A binder to this site on a bacterial cupin type-2 domain-containing protein faced two kinds of chemistry side by side: nonpolar side chains on the strands, and charged groups and exposed backbone in the adjoining loops. Substitutions in an antibody Fv were tried against this surface, each trial starting from the best design so far, the parent. All structures and binding outcomes were computed, and none was measured.

Target sequence: MMTNQLKIVRPDHATDTTQKLPYFVGISRDTVGAKHISMNIVVIPAGAEAEPHYHVDYETAIYLLKGRIETRYGTDLSQTCLHLAGEFLYIPPGVPHQPRNLSDEEDAIAIVARNDANERENVRLYQVVDDNE

Starting Fv, numbered sequentially along each chain: VH: EVQLVQSGAEVKKPGSSVKVSCKASGGSIKYHATSWVRQAPGQGLEWMGAILRVLGRLNYAQKFQGRVTITADESTSTAYMELSSLRSEDTAVYYCARASNYPNTLAYWGQGTLVTVSS VL: NFMLTQPHSVSESPGKTVTISCTRSSGNIGSNYVQWYQQRPGSAPTTVIYENNKRISGVPDRFSGSIDSSSNSASLTISGLKTEDEADYYCQSLDSSTNAYVFGGGTKLTVL

This is the structural model for those sequences.
């Protein structure tokens, strides 16, 4: 149900998960009652490399606020995309990808939006099935 | 659970500075905002400022702008508040408080640090 | 920026109901969520209510929070008063224009 009230979310803590990148939840079903979208801040710590993953049936839009990220993608993770601060990245549903912070010294910070109000629970880990990497 | 442990009470002379520490046991301060709140004897709570270092957020209440410095050391999980040019009216209990589970809510509080400013 | 004004003190007998007001001086009370803190003598504050009317886990149902646009205020209501409820109570909200937390002046609740 749509409300007549605008809602401001000021995230003041990350979700505590050792298996995932730190998330500062912004727009979601749980915070504002969003039905169709989410928008969060994700920190990719210095030297960090996420595990390969994909999103079931959902599009991802990423705006990089700070840092330099290399994203490997595709079924064999052989394709690469350099994502710099100030740029938008679009990831289609179902495309395996693996981001890596290119800096060992500085965190990277991104805004991540998806057409899934509960997107955190719909991330699937991806194992490459091709041994010729 | 997370506990916030602050440095001990201090007696200071007017014109000097004080630096209070706040160590988070059992957790990191990198991803949680830490606020500093003071309470003069018989008075209410007064927010001084906050830091959320990973997002580059540092906010000071206007009243303390120019006299307060809030920092954090992620390697020791310790936040600091330094108040300079102390006056007798700065005599107060200084609390650190941290967001957790509940947005924009000071969910965990340190035990408080009494700072007494007297000649 | 704005101020939050609370009565200095309120008192009421055990078993009765008390309401503590928190009036916002400018802007709308509904623009940012209101939190309520309890502070017993000699102790650090603890959270009772967040997001206007939600109780922290473990807080009894007799504590409730509300906001009222017409008076531009928030209220903490404690029903079935117990002597253990005797404490100072503070409201708090975020001032988005200054990025500062604003506390009310505090209300001393006496249970007689």
């Amino acid at each position: 149900m749509m409300t007549n009230q605008l809602k401001i979310v000021r995230p003041d803590h990350a979700t505590d998960t050792t298996q995932k990148l730190p998330y500062f939840v912004g727009i979601s079903r749980d915070t504002v009652g969003a039905k169709h979208i989410s928008m969060n801040i994700v920190v990719i710590p210095a030297g960090a490399e996420a595990e390969p993953h994909y999103h079931v049936d959902y599009e991802t839009a990423i705006y990089l606020l700070k840092g330099r990220i290399e994203t490997r993608y595709g079924t064999d993770l052989s394709q690469t995309c350099l994502h710099l601060a100030g740029e938008f990245l679009y990831i289609p549903p179902g495309v395996p990808h693996q981001p890596r912070n290119l800096s060992d010294e500085e965190d990277a910070i991104a805004i991540v939006a998806r057409n899934d109000a509960n997107e955190r629970e719909n991330v699937r880990l991806y194992q490459v099935v091709d041994d010729n990497e | 659970e997370v506990q916030l442990v602050q440095s001990g009470a201090e007696v200071k002379k007017p014109g000097s500075s004080v630096k209070v520490s706040c160590k988070a046991s059992g957790g990191s301060i990198k991803y949680h905002a830490t606020s500093w709140v003071r309470q003069a004897p018989g008075q209410g709570l007064e927010w001084m400022g906050a830091i959320l270092r990973v997002l580059g957020r540092l906010n000071y209440a206007q009243k303390f702008q120019g006299r307060v410095t809030i920092t954090a050391d992620e390697s020791t999980s310790t936040a600091y508040m330094e108040l300079s040019s102390l006056r007798s009216e700065d005599t107060a209990v200084y609390y650190c408080a941290r967001a957790s589970n509940y947005p924009n809510t000071l969910a965990y509080w340190g035990q408080g640090t009494l700072v007494t400013v007297s000649s | 920026n704005f101020m939050l004004t609370q009565p200095h003190s309120v008192s009421e007998s055990p078993g009765k109901t008390v309401t503590i007001s928190c009036t916002r001086s400018s802007g709308n009370i509904g623009s940012n969520y209101v939190q309520w803190y309890q502070q017993r003598p000699g102790s650090a504050p603890t959270t009772v209510i967040y997001e206007n009317n939600k109780r922290i886990s473990g807080v009894p149902d007799r504590f409730s929070g509300s906001i009222d646009s017409s008076s531009n205020s928030a209220s903490l209501t404690i029903s079935g008063l117990k002597t253990e409820d005797e404490a100072d109570y503070y409201c708090q909200s975020l001032d988005s224009s200054t990025n500062a937390y604003v506390f009310g002046g505090g209300t001393k609740l006496t249970v007689l």

Trial 1 changed K to N at heavy position 30 and N to H at heavy position 101. Heavy K30 had formed a salt bridge with target D107, while heavy N101 only grazed target H13. Computed binding went down. The complex could not be modelled reliably, so the loss of the charge pair was only a possible cause.

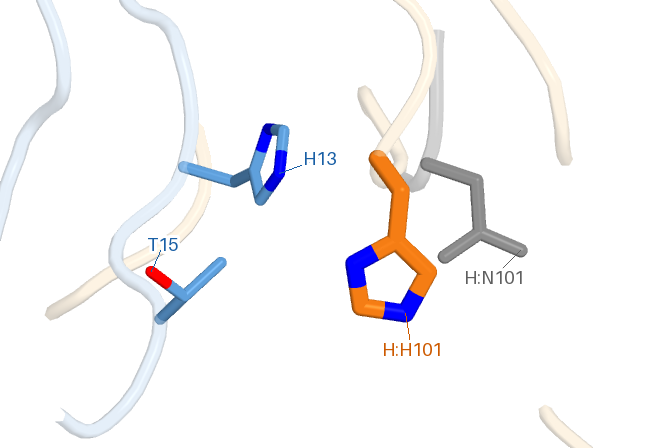
N to H at heavy position 101 near target H13 and T15, with the old side chain gray, the new one orange and target residues blue. Throughout, dashed lines are the polar contacts of just the one model drawn; only those that persist from model to model count as bonds in the text.

Trial 2 changed R to A at heavy position 57. The arginine had hydrogen-bonded to the backbone of target P11 and lain against target R10, a like charge. The substitution was predicted to be tolerated, without gain, and was not kept. Alanine made no lasting contact, and heavy L55 lost its packing against target I109. Relief of charge repulsion may have offset these losses.

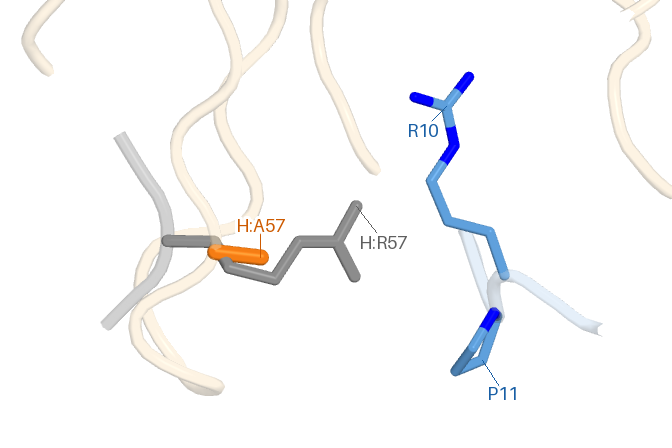
R to A at heavy position 57, with target R10 and P11.

Trial 3 combined three heavy substitutions: A to Y at position 33, R to Y at position 57 and N to H at position 101. Heavy A33 had rested on target D12, their backbones hydrogen-bonded, while heavy R57 met target R10 and P11 and heavy N101 brushed target H13. The predicted effect was negative, and no dependable structure emerged. Tyrosine may have been too large where the two backbones met.

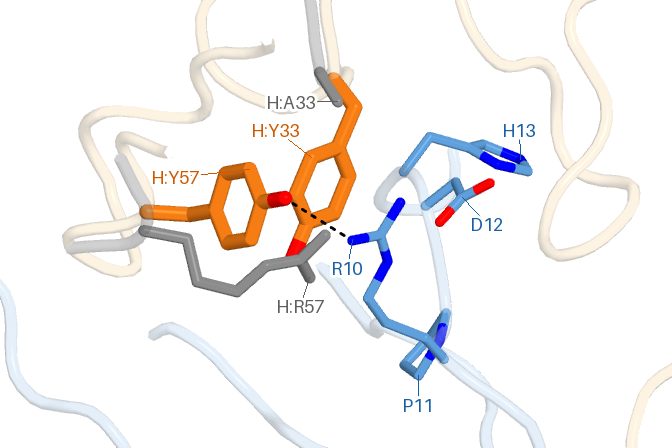
A to Y at heavy position 33 and R to Y at heavy position 57, with target R10 through H13.

Trial 4 changed Y to N at heavy position 31, N to D at heavy position 101 and Y to F at light position 33. Heavy Y31 had covered target A14, P22, F24 and V43, with a backbone hydrogen bond to A14; the other two just reached target H13 and K7, respectively. The set was expected to reduce affinity. The new contacts were uncertain, but a small polar amide would probably cover that nonpolar patch poorly.

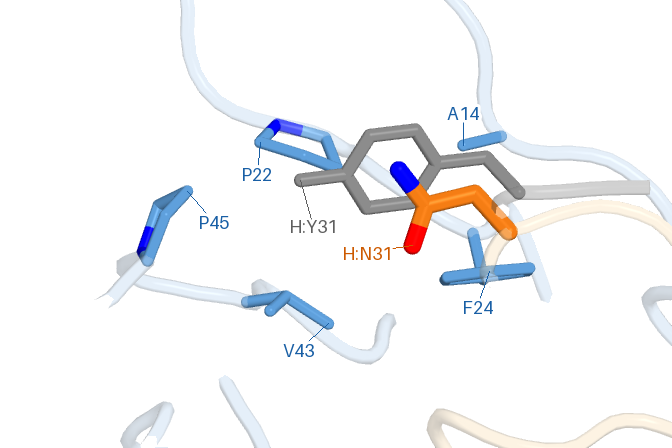
Y to N at heavy position 31, with target A14, P22, F24 and V43.

Trial 5 changed L to K at heavy position 52 and N to M at heavy position 59. The leucine had sat against target D12 and F24, and the asparagine had hydrogen-bonded to target R10. The pair was predicted to be damaging and left the binding geometry unresolved. Burying a charge beside a phenyl ring may have been costly, and methionine lacked the amide that had engaged R10.

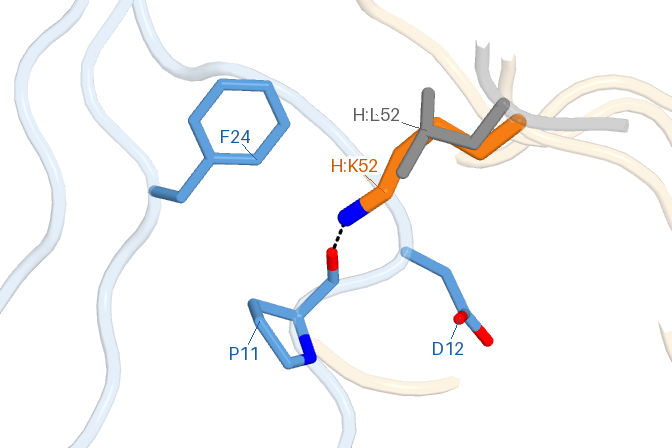
L to K at heavy position 52, with target P11, D12 and F24.

Trial 6 paired L to E at heavy position 52, the contact with target D12 and F24, with N to Y at light position 99, which had hydrogen-bonded to target R10. Computed binding went down, with no trustworthy model of the complex. Glutamate could have repelled D12, although the setbacks with both charges suggested a preference for a nonpolar side chain. Neither trial isolated that position.

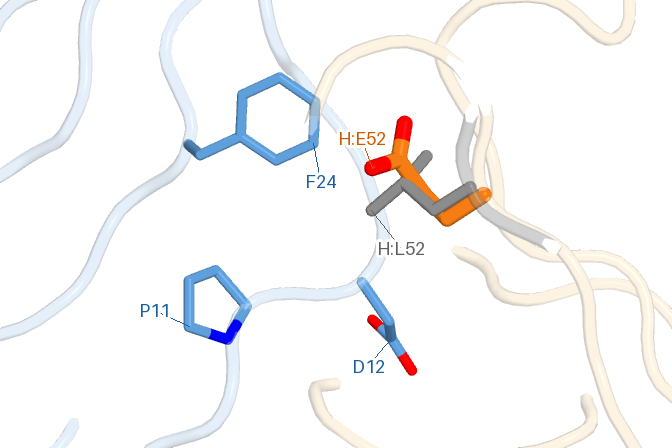
L to E at heavy position 52, with target P11, D12 and F24.

Trial 7 changed H to F at heavy position 32, A to N at heavy position 99 and N to H at light position 99. The old residues had touched target H13, D12 and R10, respectively. This combination was predicted to be harmful. The Fv could not be placed with confidence, leaving crowding near D12 and a lost hydrogen bond to R10 as conjectures.

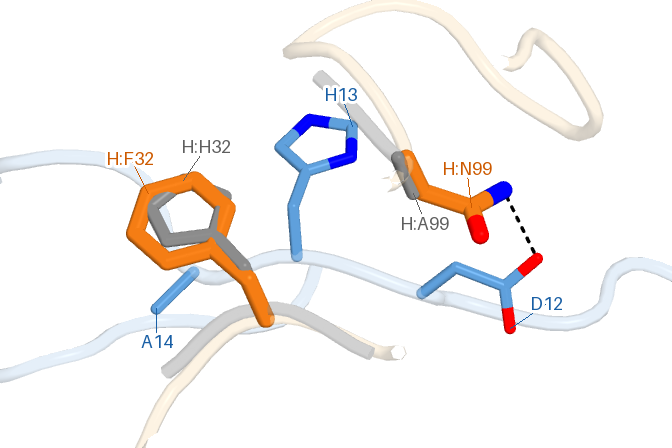
H to F at heavy position 32 and A to N at heavy position 99, with target D12, H13 and A14.

Trial 8, still on the starting Fv, changed A to S at heavy position 99, where alanine had packed against target D12. The substitution was expected to enhance affinity, and this design became the parent. Serine kept the packing and added a hydrogen bond to the D12 backbone, although heavy L55 lost contact with target I109. A hydroxyl probably suited this spot by offering the loop a polar partner with little extra bulk.

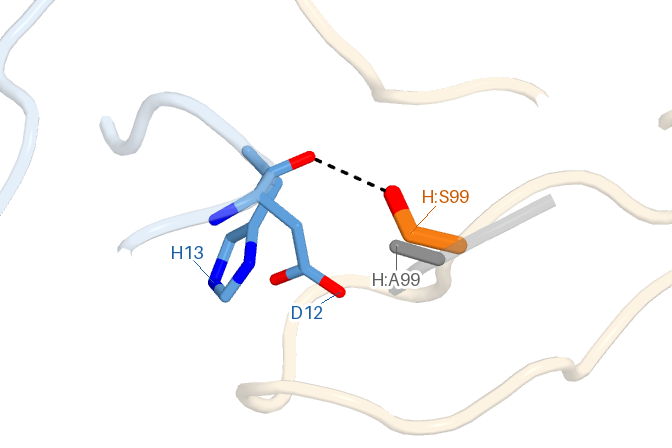
A to S at heavy position 99, with target D12 and H13.

Trial 9 made three heavy substitutions: V to F at position 54, S to L at position 100 and P to H at position 103. The valine had leaned on target F24 and V43, the serine backbone had hydrogen-bonded to target H13, and the proline had skimmed target D12 and H13. Computed binding went down sharply, and no reliable arrangement was found. Larger side chains may have crowded the interface, or losing proline may have reshaped CDR-H3.

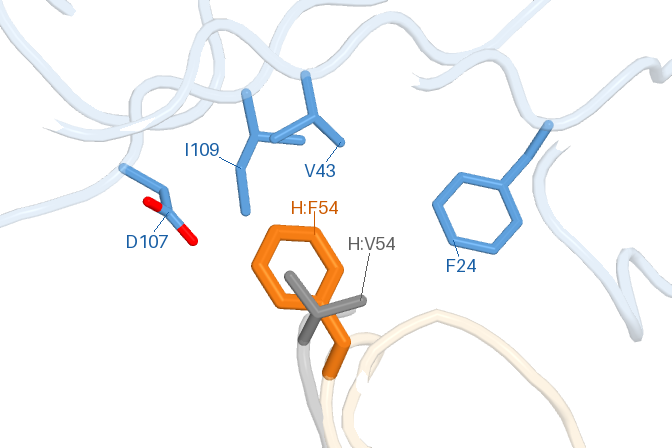
V to F at heavy position 54, with target F24, V43, D107 and I109.

Trial 10 changed Y to L at heavy position 31 and N to H at light position 99. The tyrosine had spanned target A14, P22, F24 and V43, and the asparagine had both touched and hydrogen-bonded to target R10. The predicted effect was strongly negative, and the new contacts could not be assigned. Together with trial 4, this suggested that the patch favored a broad aromatic ring, though the light substitution may also have contributed.

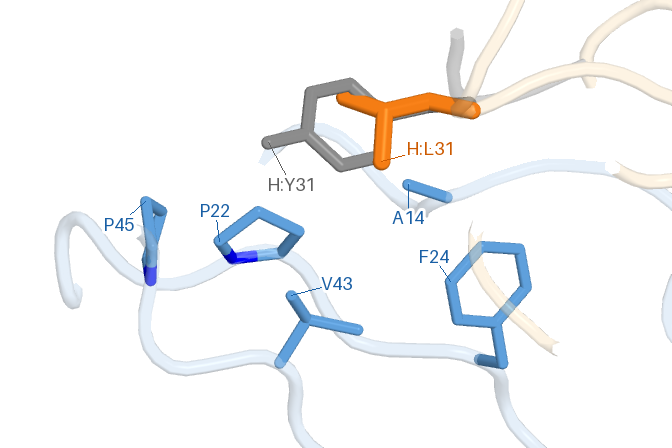
Y to L at heavy position 31, with target A14, P22, F24 and V43.

Trial 11 changed H to Y at position 32, T to V at position 105 and A to G at position 107, all in the heavy chain. The histidine had rested against target H13, the threonine had scarcely reached target D12, and the alanine had no consistent target contact. The set was predicted to be advantageous and was carried forward. The new residues kept much the same contacts, which left the gain unexplained. Elsewhere, the hydrogen bond from heavy S99 moved from the backbone of target D12 to its side chain, and heavy E74 approached the like charge of target D107, perhaps reflecting a small shift in fit.

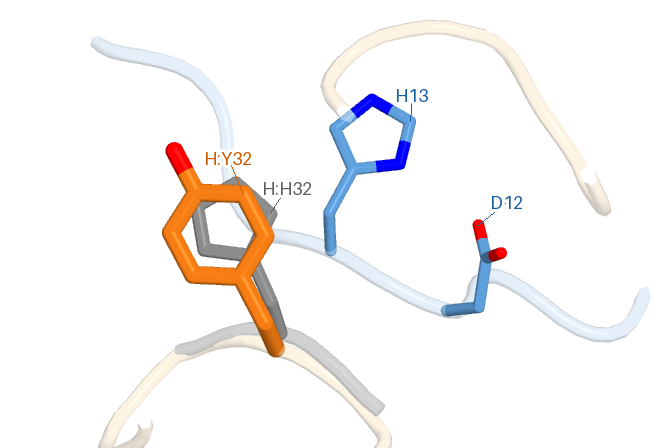
H to Y at heavy position 32, with target D12 and H13.

Trial 12 changed R to K at heavy position 57, N to D at heavy position 59 and S to R at heavy position 99. The old residues had hydrogen-bonded to the target's P11 backbone, R10 and D12, respectively. The combination was expected to reduce affinity greatly and gave no credible complex. Although the new aspartate and arginine complemented nearby target charges, arginine probably needed more room than serine had occupied.

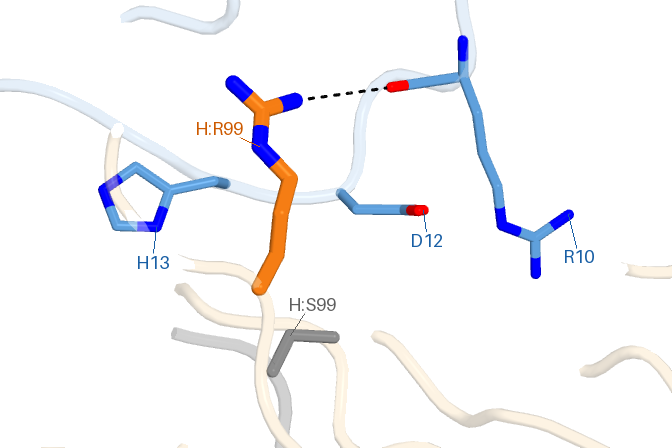
S to R at heavy position 99, with target R10, D12 and H13.

Trial 13 changed V to I at heavy position 54 and N to Y at heavy position 104. The valine had contacted target F24 and V43, and the asparagine backbone had hydrogen-bonded to target D12. Computed binding went up, and both substitutions entered the parent. Isoleucine met the same two residues. Tyrosine retained the backbone bond, packed against target R10 and D12, and hydrogen-bonded to the R10 backbone. Either these added contacts or fuller nonpolar packing by isoleucine could have explained the gain.

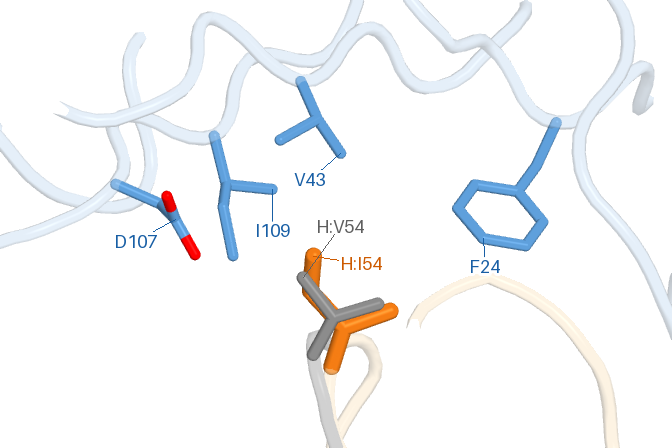
V to I at heavy position 54, with target F24, V43, D107 and I109.

Trial 14 changed only L to K at heavy position 52, where leucine still lay against target D12 and F24. It was predicted to be severely damaging and was discarded. No dependable geometry resulted, but here the loss belonged to one substitution. As with glutamate earlier, the likely difficulty was a charge in place of nonpolar packing beside F24.

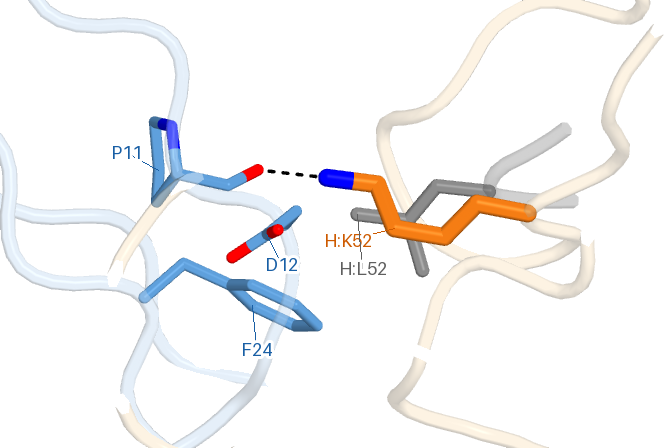
L to K at heavy position 52, with target P11, D12 and F24.

The best design came from trial 13 and carried heavy Y32, I54, S99, Y104, V105 and G107. Its computed binding was far above that of the starting Fv, although its interface was predicted with only moderate confidence.

Final Fv: VH: EVQLVQSGAEVKKPGSSVKVSCKASGGSIKYYATSWVRQAPGQGLEWMGAILRILGRLNYAQKFQGRVTITADESTSTAYMELSSLRSEDTAVYYCARSSNYPYVLGYWGQGTLVTVSS VL: NFMLTQPHSVSESPGKTVTISCTRSSGNIGSNYVQWYQQRPGSAPTTVIYENNKRISGVPDRFSGSIDSSSNSASLTISGLKTEDEADYYCQSLDSSTNAYVFGGGTKLTVL

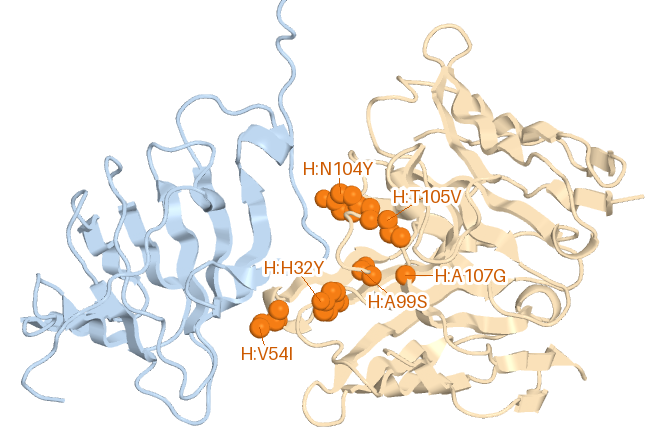
The final complex, with the target pale blue, the binder pale orange and side chains that differ from the start as orange spheres.

Overall, the predictions favored aromatic and aliphatic cover for the strand patch around target F24: a ring at heavy 31 and branched nonpolar side chains at heavy 52, 54 and 55. Along the target loop from R10 to A14, they favored backbone pairing through heavy 31 and 33, with small residues beside target D12, namely alanine at heavy 33 and serine at heavy 99. Tyrosines at heavy 32 and 104 met target H13 and R10, respectively, though each was favored only in combination with other substitutions. The best model also kept heavy K30 against target D107 and light N99 against target R10, whereas heavy R57 appeared dispensable in the starting Fv. The predictions argued most clearly against lysine at heavy 52 and, less directly, against glutamate there, loss of the ring at heavy 31, phenylalanine at heavy 54 and bulky side chains at heavy 33 or 99.